A patch of strands and loops that mixes charges, aromatic rings and exposed backbone poses a chemical problem: a binder must cover the oily parts while giving partners to the polar groups it cuts off from water. Here the patch belongs to Rof, a transcriptional antiterminator from Gammaproteobacteria, and the binder is an antibody Fv. Every structure and binding effect below is computed, with nothing measured.

Target sequence: MVTCAQHDYIEIACLYQISVCLELEHGEFVKGIALDTAYDQQKRHCILINTDEGDQWIPIDSLCAMHAMSKNPHFSEIYFQ

Starting binder: VH: DVQLQESGPSLVKPSQTLSLTCSVTGDSVTSDVWSWIRKFPGNRLEYMGYVFYDGETDYNPSLKSRISITRDTSKNQYYLDLNSVTTEDTATYYCANQIFNYWGQGTLVTVSA VL: DIVLTQSPATLSVTPGNSVSLSCRASQSVLNVLHWYQQKSHESPRLLIKAASILESGIPSRFSGSGSGTDFTLSINSVETEDFGMYFCQQRLGWLTTFGGGTKLEIK

A model of the two together, with the target as the first chain:
Amino acid sequence: MVTCAQHDYIEIACLYQISVCLELEHGEFVKGIALDTAYDQQKRHCILINTDEGDQWIPIDSLCAMHAMSKNPHFSEIYFQ
Amino acid sequence: DVQLQESGPSLVKPSQTLSLTCSVTGDSVTSDVWSWIRKFPGNRLEYMGYVFYDGETDYNPSLKSRISITRDTSKNQYYLDLNSVTTEDTATYYCANQIFNYWGQGTLVTVSA
Amino acid sequence: DIVLTQSPATLSVTPGNSVSLSCRASQSVLNVLHWYQQKSHESPRLLIKAASILESGIPSRFSGSGSGTDFTLSINSVETEDFGMYFCQQRLGWLTTFGGGTKLEIK
């Protein structure tokens, strides 16, 4: 479960359109620009990432870490467990 | 598997520019964030700066007026230039990736007259 | 700057005994605190990421705990290859910082 403090960093990444590398469970990575959050049809809270392959919605509960790929004053990395 | 290797001079005179190269194999220099770190005599580690995947840089404020980090995508290398060195810049210099799970072997640079 | 203070500066131990190393942050770093080992003439090696996550390939006798400002690296049954320097690092903000290190040496 992502804490309120950790979720604030997800909102920051989307607000400022920060390029991120998302580390998913089982060592999977997704790189792209953070754009938005929304709920899917299963009521999972998701983050929208614009990747080289197009836009992807990723459930926030599946995130292990978020690493900043672009310069920003807010964070370098956040771990969600 | 990613490997990093530092190269450059081992001795630099005060007031000169220290210039080092990090050669990256096993990954593209444009696909990660790459950093320079140094270790002083007495085992203190200091983050120096990094170059982001889009080529922007961020530097430790204590070095900002003297440091430049650049890269050459065709050679898959990135570089450190530290201007106006003094004997207090004597250290072992390391390159590393963003999450610091890959480090170069380190290169000792001595600043001495 | 987020200052990381490691204690003790030096820890002497007989192999087979267990030890704990402390890292204290000057302000909360959440769980974004990592531990490294550095042996003589080698580069640093990542042991523990995010306070408690054991890096792949690291022996299970290493463990990490803590959050916020107080963090601990524990080594159960120290082996001879474990002697060397140990550093903590925070990467919450863009200005990453390291602790001053703890030297683990044979008693």

Binder residues carry H: for the heavy chain or L: for the light, and target residues have no prefix. Numbering runs sequentially along each chain, without an antibody scheme. Each design is made from, and compared with, the working design, meaning the best so far.

## Light positions 30 and 91

The first design swaps L to W at position L:30 and R to E at position L:91. The leucine has no steady contact, while the arginine packs against E77 in a salt bridge. Is the variant predicted to hold on as well as before?

No, far less well, and no reliable bound structure emerges. Placing an acid beside E77 probably turns attraction into repulsion, though the tryptophan may share the blame.

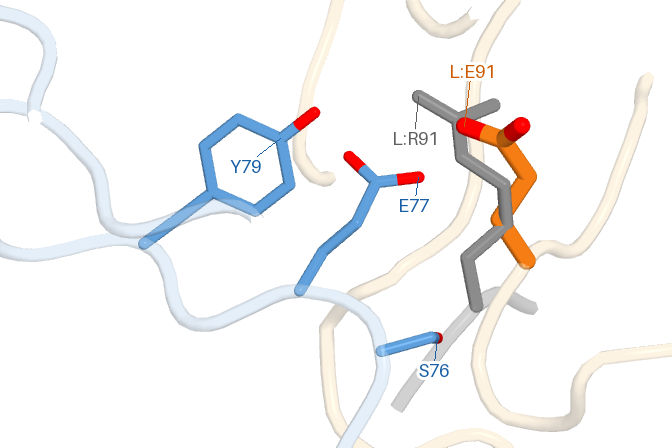
R to E at position L:91 near S76, E77 and Y79, with the old side chain gray, the new one orange and target residues blue. Throughout, dashed lines are the polar contacts of just the one model drawn; only those that persist from model to model count as bonds in the text.

## Heavy position 98

H:Q98, in CDR-H3, hydrogen-bonds to the backbone of A68. What does Q to L at position H:98 do to the interaction?

It tightens it, by prediction, and this becomes the working design. The leucine rests against H67, although the backbone bond from H:T57 to K71 disappears. Covering the histidine may be worth more than the glutamine's bond, which competes with water.

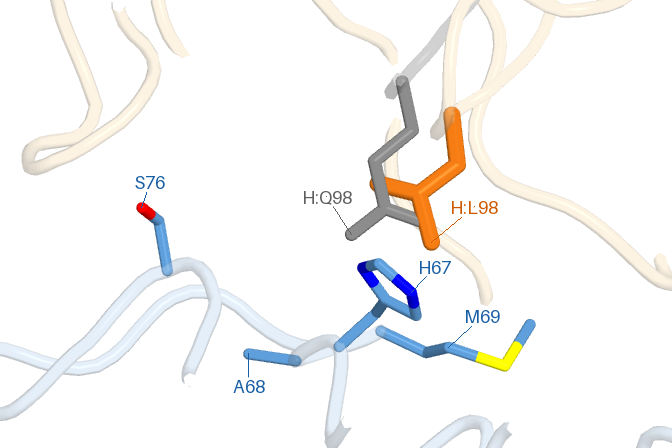
Q to L at position H:98, with H67, A68, M69 and S76.

## Heavy positions 98 and 99

H:L98 leans on H67, and H:I99 on both F29 and H67. Do L to V at position H:98 and I to N at position H:99 hurt binding?

No, the predicted effect is essentially neutral, and the working design stays. The valine loses steady contact, the asparagine hydrogen-bonds to H67, and bonds rearrange around K71 and S76. Polar gains may offset the lost packing.

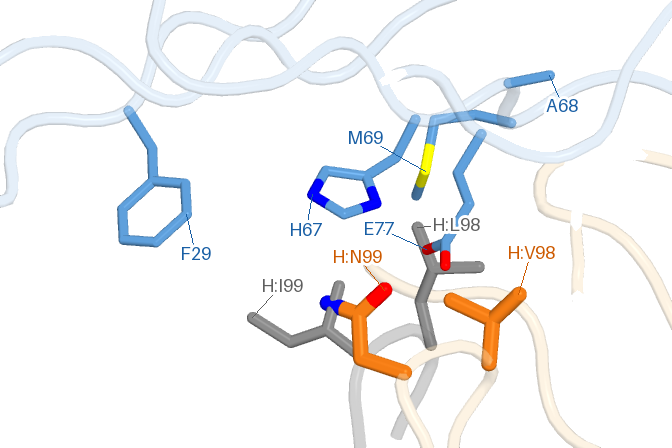
L to V at position H:98 and I to N at position H:99, with F29, H67 and A68.

## Heavy position 52

In CDR-H2, the ring of H:F52 lies against S70 and K71. Would F to H at position H:52 be a step backward?

Yes, predicted binding worsens. The histidine packs on M69 and bonds to its backbone, but H:Y53 loses its own backbone bond there. The smaller, more polar ring also leaves S70 and K71, which phenylalanine seems better shaped to cover.

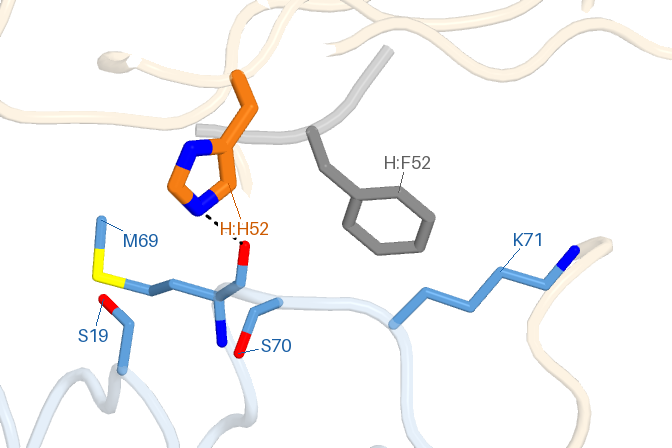
F to H at position H:52, with M69, S70 and K71.

## Heavy positions 58 and 100

H:D58 packs against K71 and forms a salt bridge with it, while H:F100 has no steady partner. What do D to E at position H:58 and F to R at position H:100 do to binding?

They enhance it in the model, and both are carried forward. The glutamate keeps the bridge. The arginine lies against C21 and F29, despite the like charge of K31 nearby, and H:L98 leaves H67. Longer reach could help at either position, but the swaps cannot be credited separately.

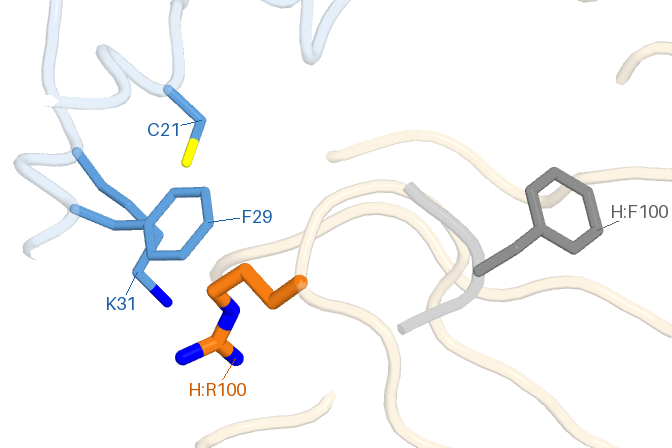
F to R at position H:100, with C21, F29 and K31, the old binder laid onto the new pose.

## Heavy 31 and light 93

H:S31 hydrogen-bonds to K31 through both backbone and side chain, and L:G93 only grazes S76. How should S to R at position H:31 with G to I at position L:93 rank against the working design?

Above it in predicted binding, so both swaps are kept. The arginine retains the backbone bond and adds a salt bridge to D52. The isoleucine packs on H74, while neighboring L:R91 and L:L92 gain backbone bonds to E77 and S76. A branched residue replacing flexible glycine may steady CDR-L3, though either swap could supply the gain.

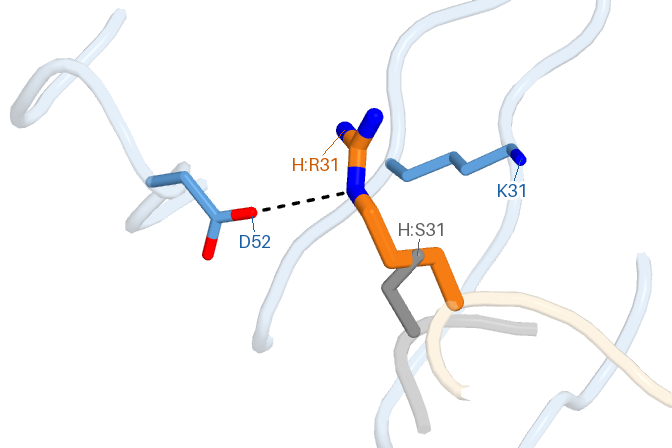
S to R at position H:31, with K31 and D52.

## Heavy positions 52 and 99

H:F52 now spans M69, S70 and K71, and H:I99 sits against C21, F29 and H67. With F to W at position H:52 and I to Y at position H:99, is the hold expected to be as good?

No, it is much weaker. The tryptophan adds A68 to its contacts. The tyrosine trades C21 and F29 for M69, E77 and a bond to the A68 backbone. Elsewhere, H:R31 loses D52 and L:R91 loses its bond to S76, suggesting that the added bulk shifts the fit.

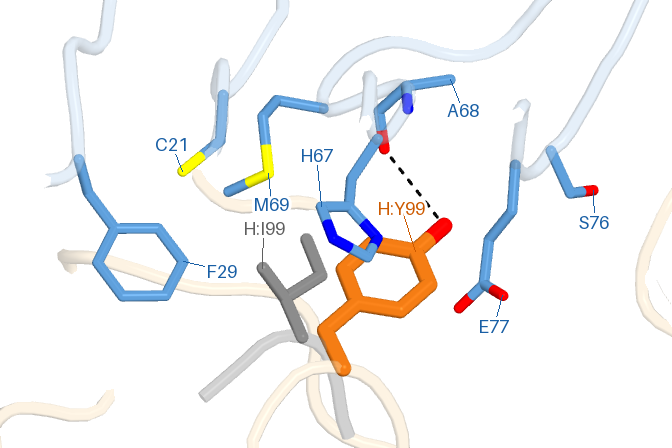
I to Y at position H:99, with C21, F29, H67, A68, M69 and E77.

## Heavy positions 56 and 58

H:E56 merely brushes K71, whereas H:E58 forms a salt bridge with it. What do E to Y at position H:56 and E to G at position H:58 do to the interaction?

They loosen it greatly in the prediction. The tyrosine reaches S70, the glycine has no steady contact, and CDR-H1 loses its bonds to K31 and D52. Stripping these acids from beside K71 is a plausible cause.

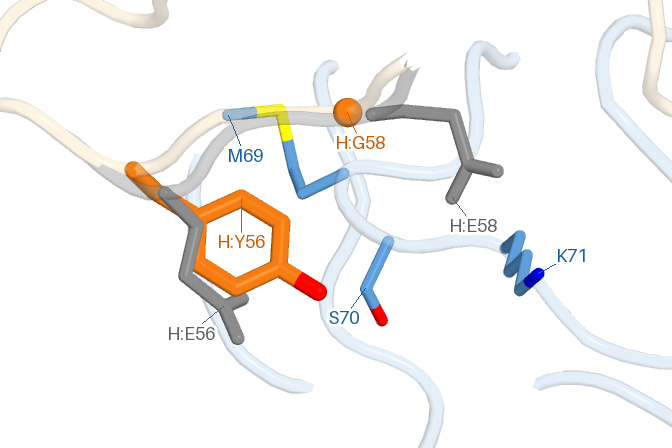
E to Y at position H:56 and E to G at position H:58, with M69, S70 and K71, the old binder laid onto the new pose.

## Heavy position 100

H:R100 rests on F29, close to the positive charge of K31. Does R to N at position H:100 hurt?

No, it is computed to be about neutral, and the arginine stays. Asparagine hardly reaches F29, but relief from repulsion may compensate. This hints that the earlier gain owed more to H:E58, or to removing phenylalanine, than to arginine itself.

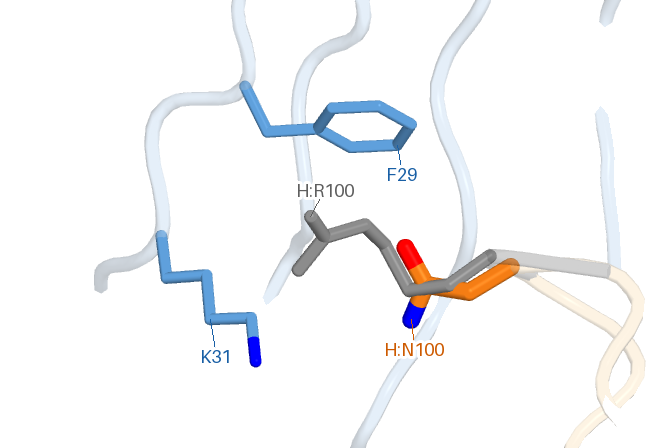
R to N at position H:100, with F29 and K31.

## Light position 91

L:R91 makes backbone bonds to S76 and E77, and its side chain packs and pairs with E77. Would R to Y at position L:91 be a step backward?

Yes, a long one in predicted binding, and the model finds no convincing complex. This swap comes alone, so the loss belongs to this position. Like the glutamate tried earlier, tyrosine cannot offer E77 a positive charge, which probably anchors the light chain.

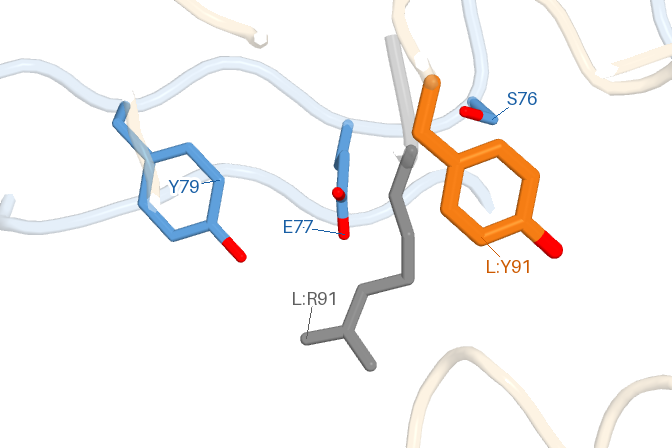
R to Y at position L:91, with S76, E77 and Y79.

## Heavy 58 and light 93

H:E58 pairs with K71, and L:I93 packs on H74. What do E to D at position H:58 and I to G at position L:93, both returns to starting residues, do to binding?

They are predicted to impair it severely. Aspartate still bridges to K71, but glycine gives up H74 and only skims S76. Heavy-chain bonds to K31 and M69 also vanish. The lost isoleucine is a natural suspect, although the shorter acid may pull the heavy chain out of place.

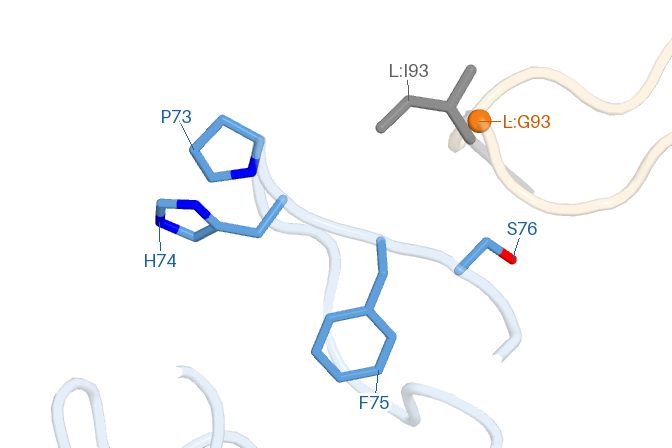
I to G at position L:93, with P73, H74, F75 and S76.

## Heavy position 56

H:E56 has only glancing contact with K71. Where should E to D at position H:56 rank?

Level with the working design in predicted binding, and it is not adopted. Aspartate keeps the charge and the faint contact, so length seems to matter little at this edge.

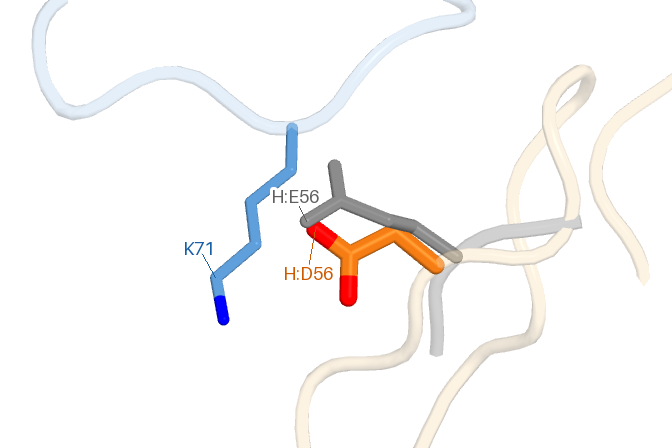
E to D at position H:56, with K71.

## Light position 31

L:N31, in CDR-L1, lightly touches Y79 and Q81. After N to Y at position L:31, is the binder predicted to hold on as well?

No, it holds less well. The tyrosine finds no steady partner, and L:K49 slips off Y79. The ring may disturb its neighbors, but the contacts explain little.

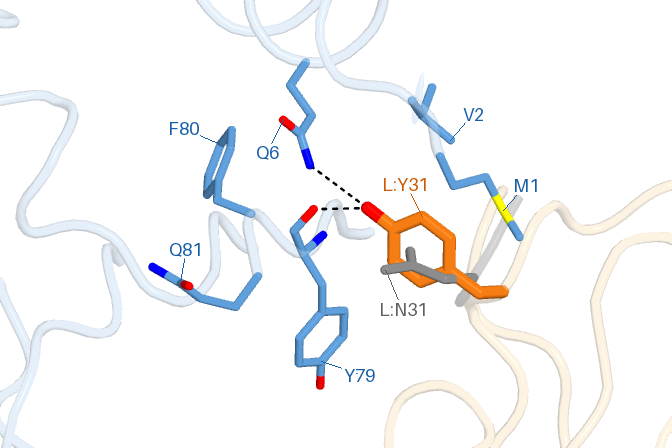
N to Y at position L:31, with Y79, F80 and Q81.

## Light positions 30 and 93

L:L30 just reaches Y9, and L:I93 lies against H74. What do L to V at position L:30 and I to Y at position L:93 do to the interaction?

They loosen it sharply in the model. Valine makes no steady contact, and tyrosine leaves H74 to graze S76. A broad ring may fit poorly where a compact branched side chain sits, though the valine's share is unknown.

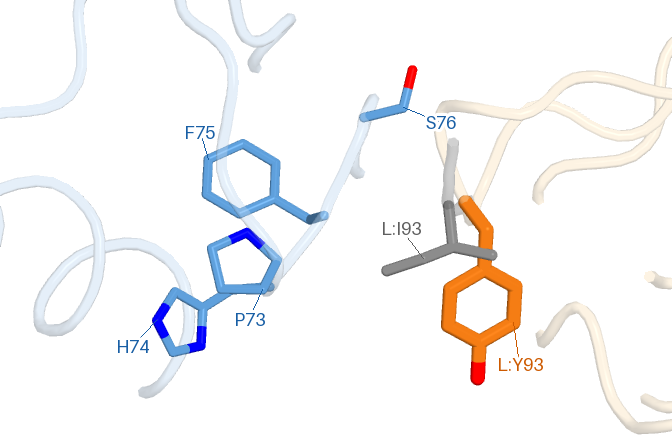
I to Y at position L:93, with P73, H74, F75 and S76.

## Heavy 99 and light 94

H:I99 contacts C21, F29 and H67, while L:W94 packs on S76. Do I to N at position H:99 and W to K at position L:94 hurt?

Yes, predicted binding suffers badly. Asparagine keeps only H67, lysine packs on and hydrogen-bonds to S76, and the bridge from H:E58 to K71 breaks. Asparagine was tolerated in an earlier pairing, so suspicion leans toward losing the tryptophan, although the surrounding design has since changed.

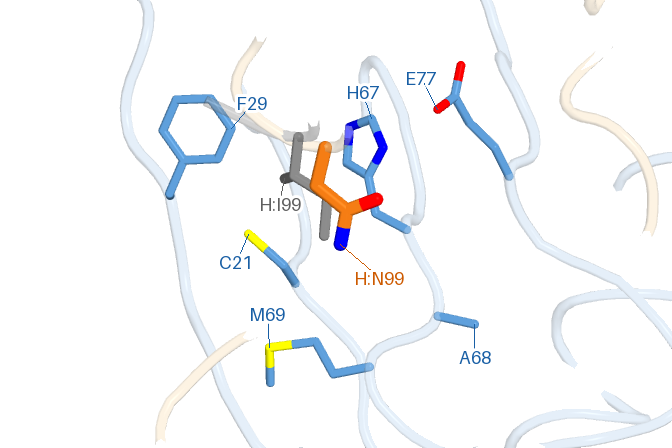
I to N at position H:99, with C21, F29 and H67.

## Heavy positions 31 and 100

H:R31 bridges to D52 and bonds through its backbone to K31, while H:R100 lies on F29 near K31. Would R to L at position H:31 with R to Y at position H:100 be a step backward?

No, the prediction is closer to standing still, and neither is kept. Leucine preserves the backbone bond but loses D52. Tyrosine stays on F29 and hydrogen-bonds to K31. Either the salt bridge is worth little or the tyrosine makes up for it.

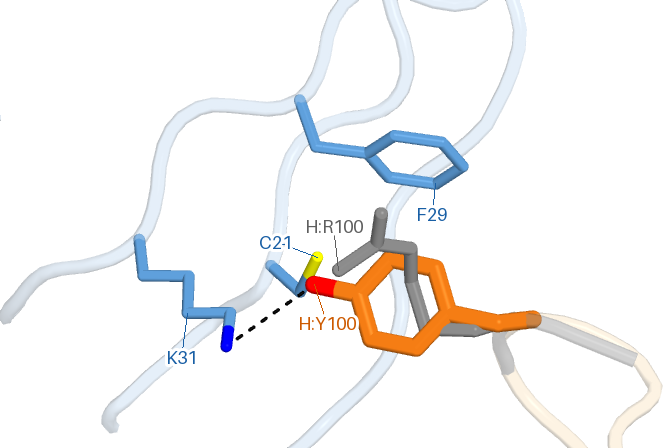
R to Y at position H:100, with C21, F29 and K31.

## Light positions 50 and 53

In CDR-L2, L:A50 packs on Y79, and L:I53 brushes Y79 and Q81. What do A to G at position L:50 and I to W at position L:53 do to binding?

They leave it about unchanged by computation, so the working design stands. Glycine nearly lets go of Y79, while tryptophan spreads over C64 and Q81. The lost and gained packing may cancel.

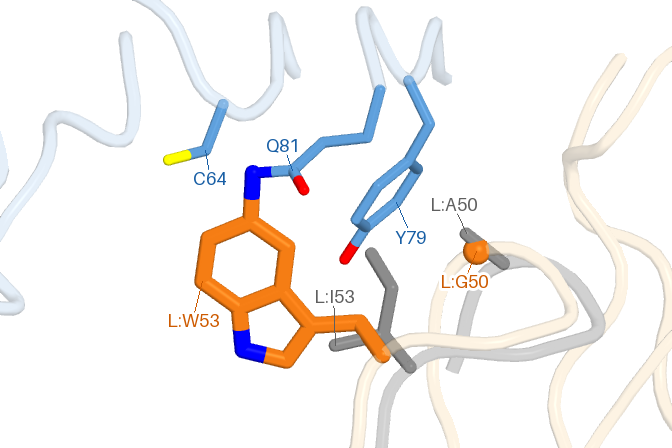
A to G at position L:50 and I to W at position L:53, with C64, Y79 and Q81.

## Heavy 53 and light 93

H:Y53 packs on S19 and M69, hydrogen-bonding to the serine and to the methionine's backbone. L:I93 rests on H74. How should Y to R at position H:53 with I to F at position L:93 rank?

Far below the working design in predicted binding. Arginine holds no steady contact, phenylalanine only skims Y9, H74 and S76, and H:R31 loses D52. Both positions give up close packing, so either could be responsible.

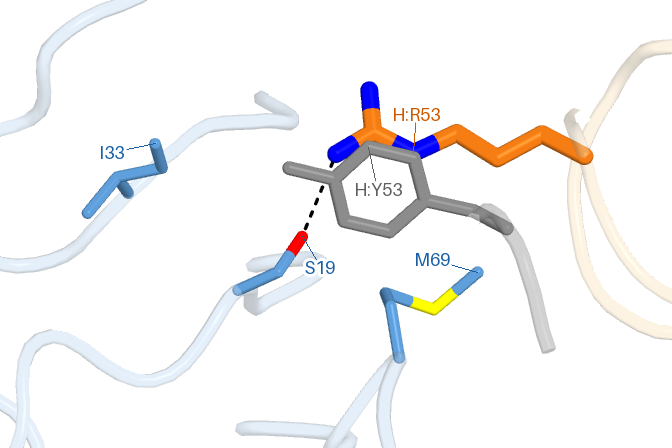
Y to R at position H:53, with S19, I33 and M69.

## The resulting design

The best design overall carries S to R at position H:31, D to E at position H:58, Q to L at position H:98, F to R at position H:100 and G to I at position L:93. It is predicted to bind far better than the start, with a confidently modelled interface.

Final binder: VH: DVQLQESGPSLVKPSQTLSLTCSVTGDSVTRDVWSWIRKFPGNRLEYMGYVFYDGETEYNPSLKSRISITRDTSKNQYYLDLNSVTTEDTATYYCANLIRNYWGQGTLVTVSA VL: DIVLTQSPATLSVTPGNSVSLSCRASQSVLNVLHWYQQKSHESPRLLIKAASILESGIPSRFSGSGSGTDFTLSINSVETEDFGMYFCQQRLIWLTTFGGGTKLEIK

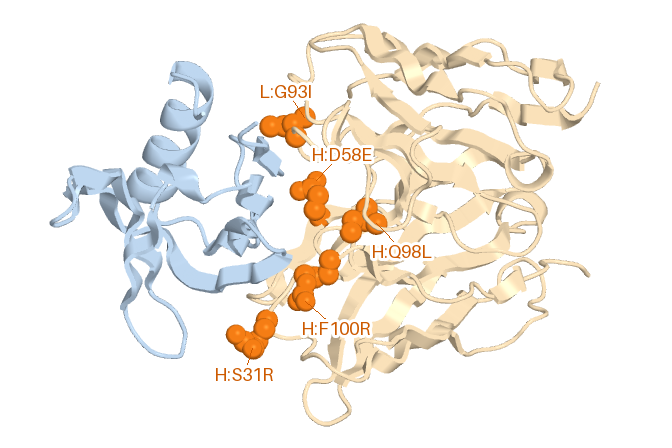
The whole final complex, with the target pale blue, the binder pale orange and side chains that differ from the start as orange spheres.

## What this target wants

The predictions most clearly favor arginine at L:91 facing E77, with CDR-L3 bonded along the target's backbone. They also favor an acid at H:58 for K71, probably glutamate, and isoleucine at L:93 against H74, though both rest on paired swaps.

Around S19 and M69 to K71, the favored residues are H:F52 and H:Y53. H:I99 covers C21, F29 and H67, and L:W94 lies on S76. Leucine beats glutamine at H:98, even though its contact with H67 does not persist. L:H34, L:K49 and L:A50 surround Y79 in the model, the histidine also bonding to E77 and the lysine to E23.

There appears to be room for variation at H:100, for either acid at H:56, and perhaps at H:31, L:50 and L:53. The predictions argue against replacing L:R91, against histidine at H:52 and against tyrosine at L:31. Less directly, they discourage removing the acids near K71, putting glycine or a ring at L:93, and enlarging H:52 and H:99 together.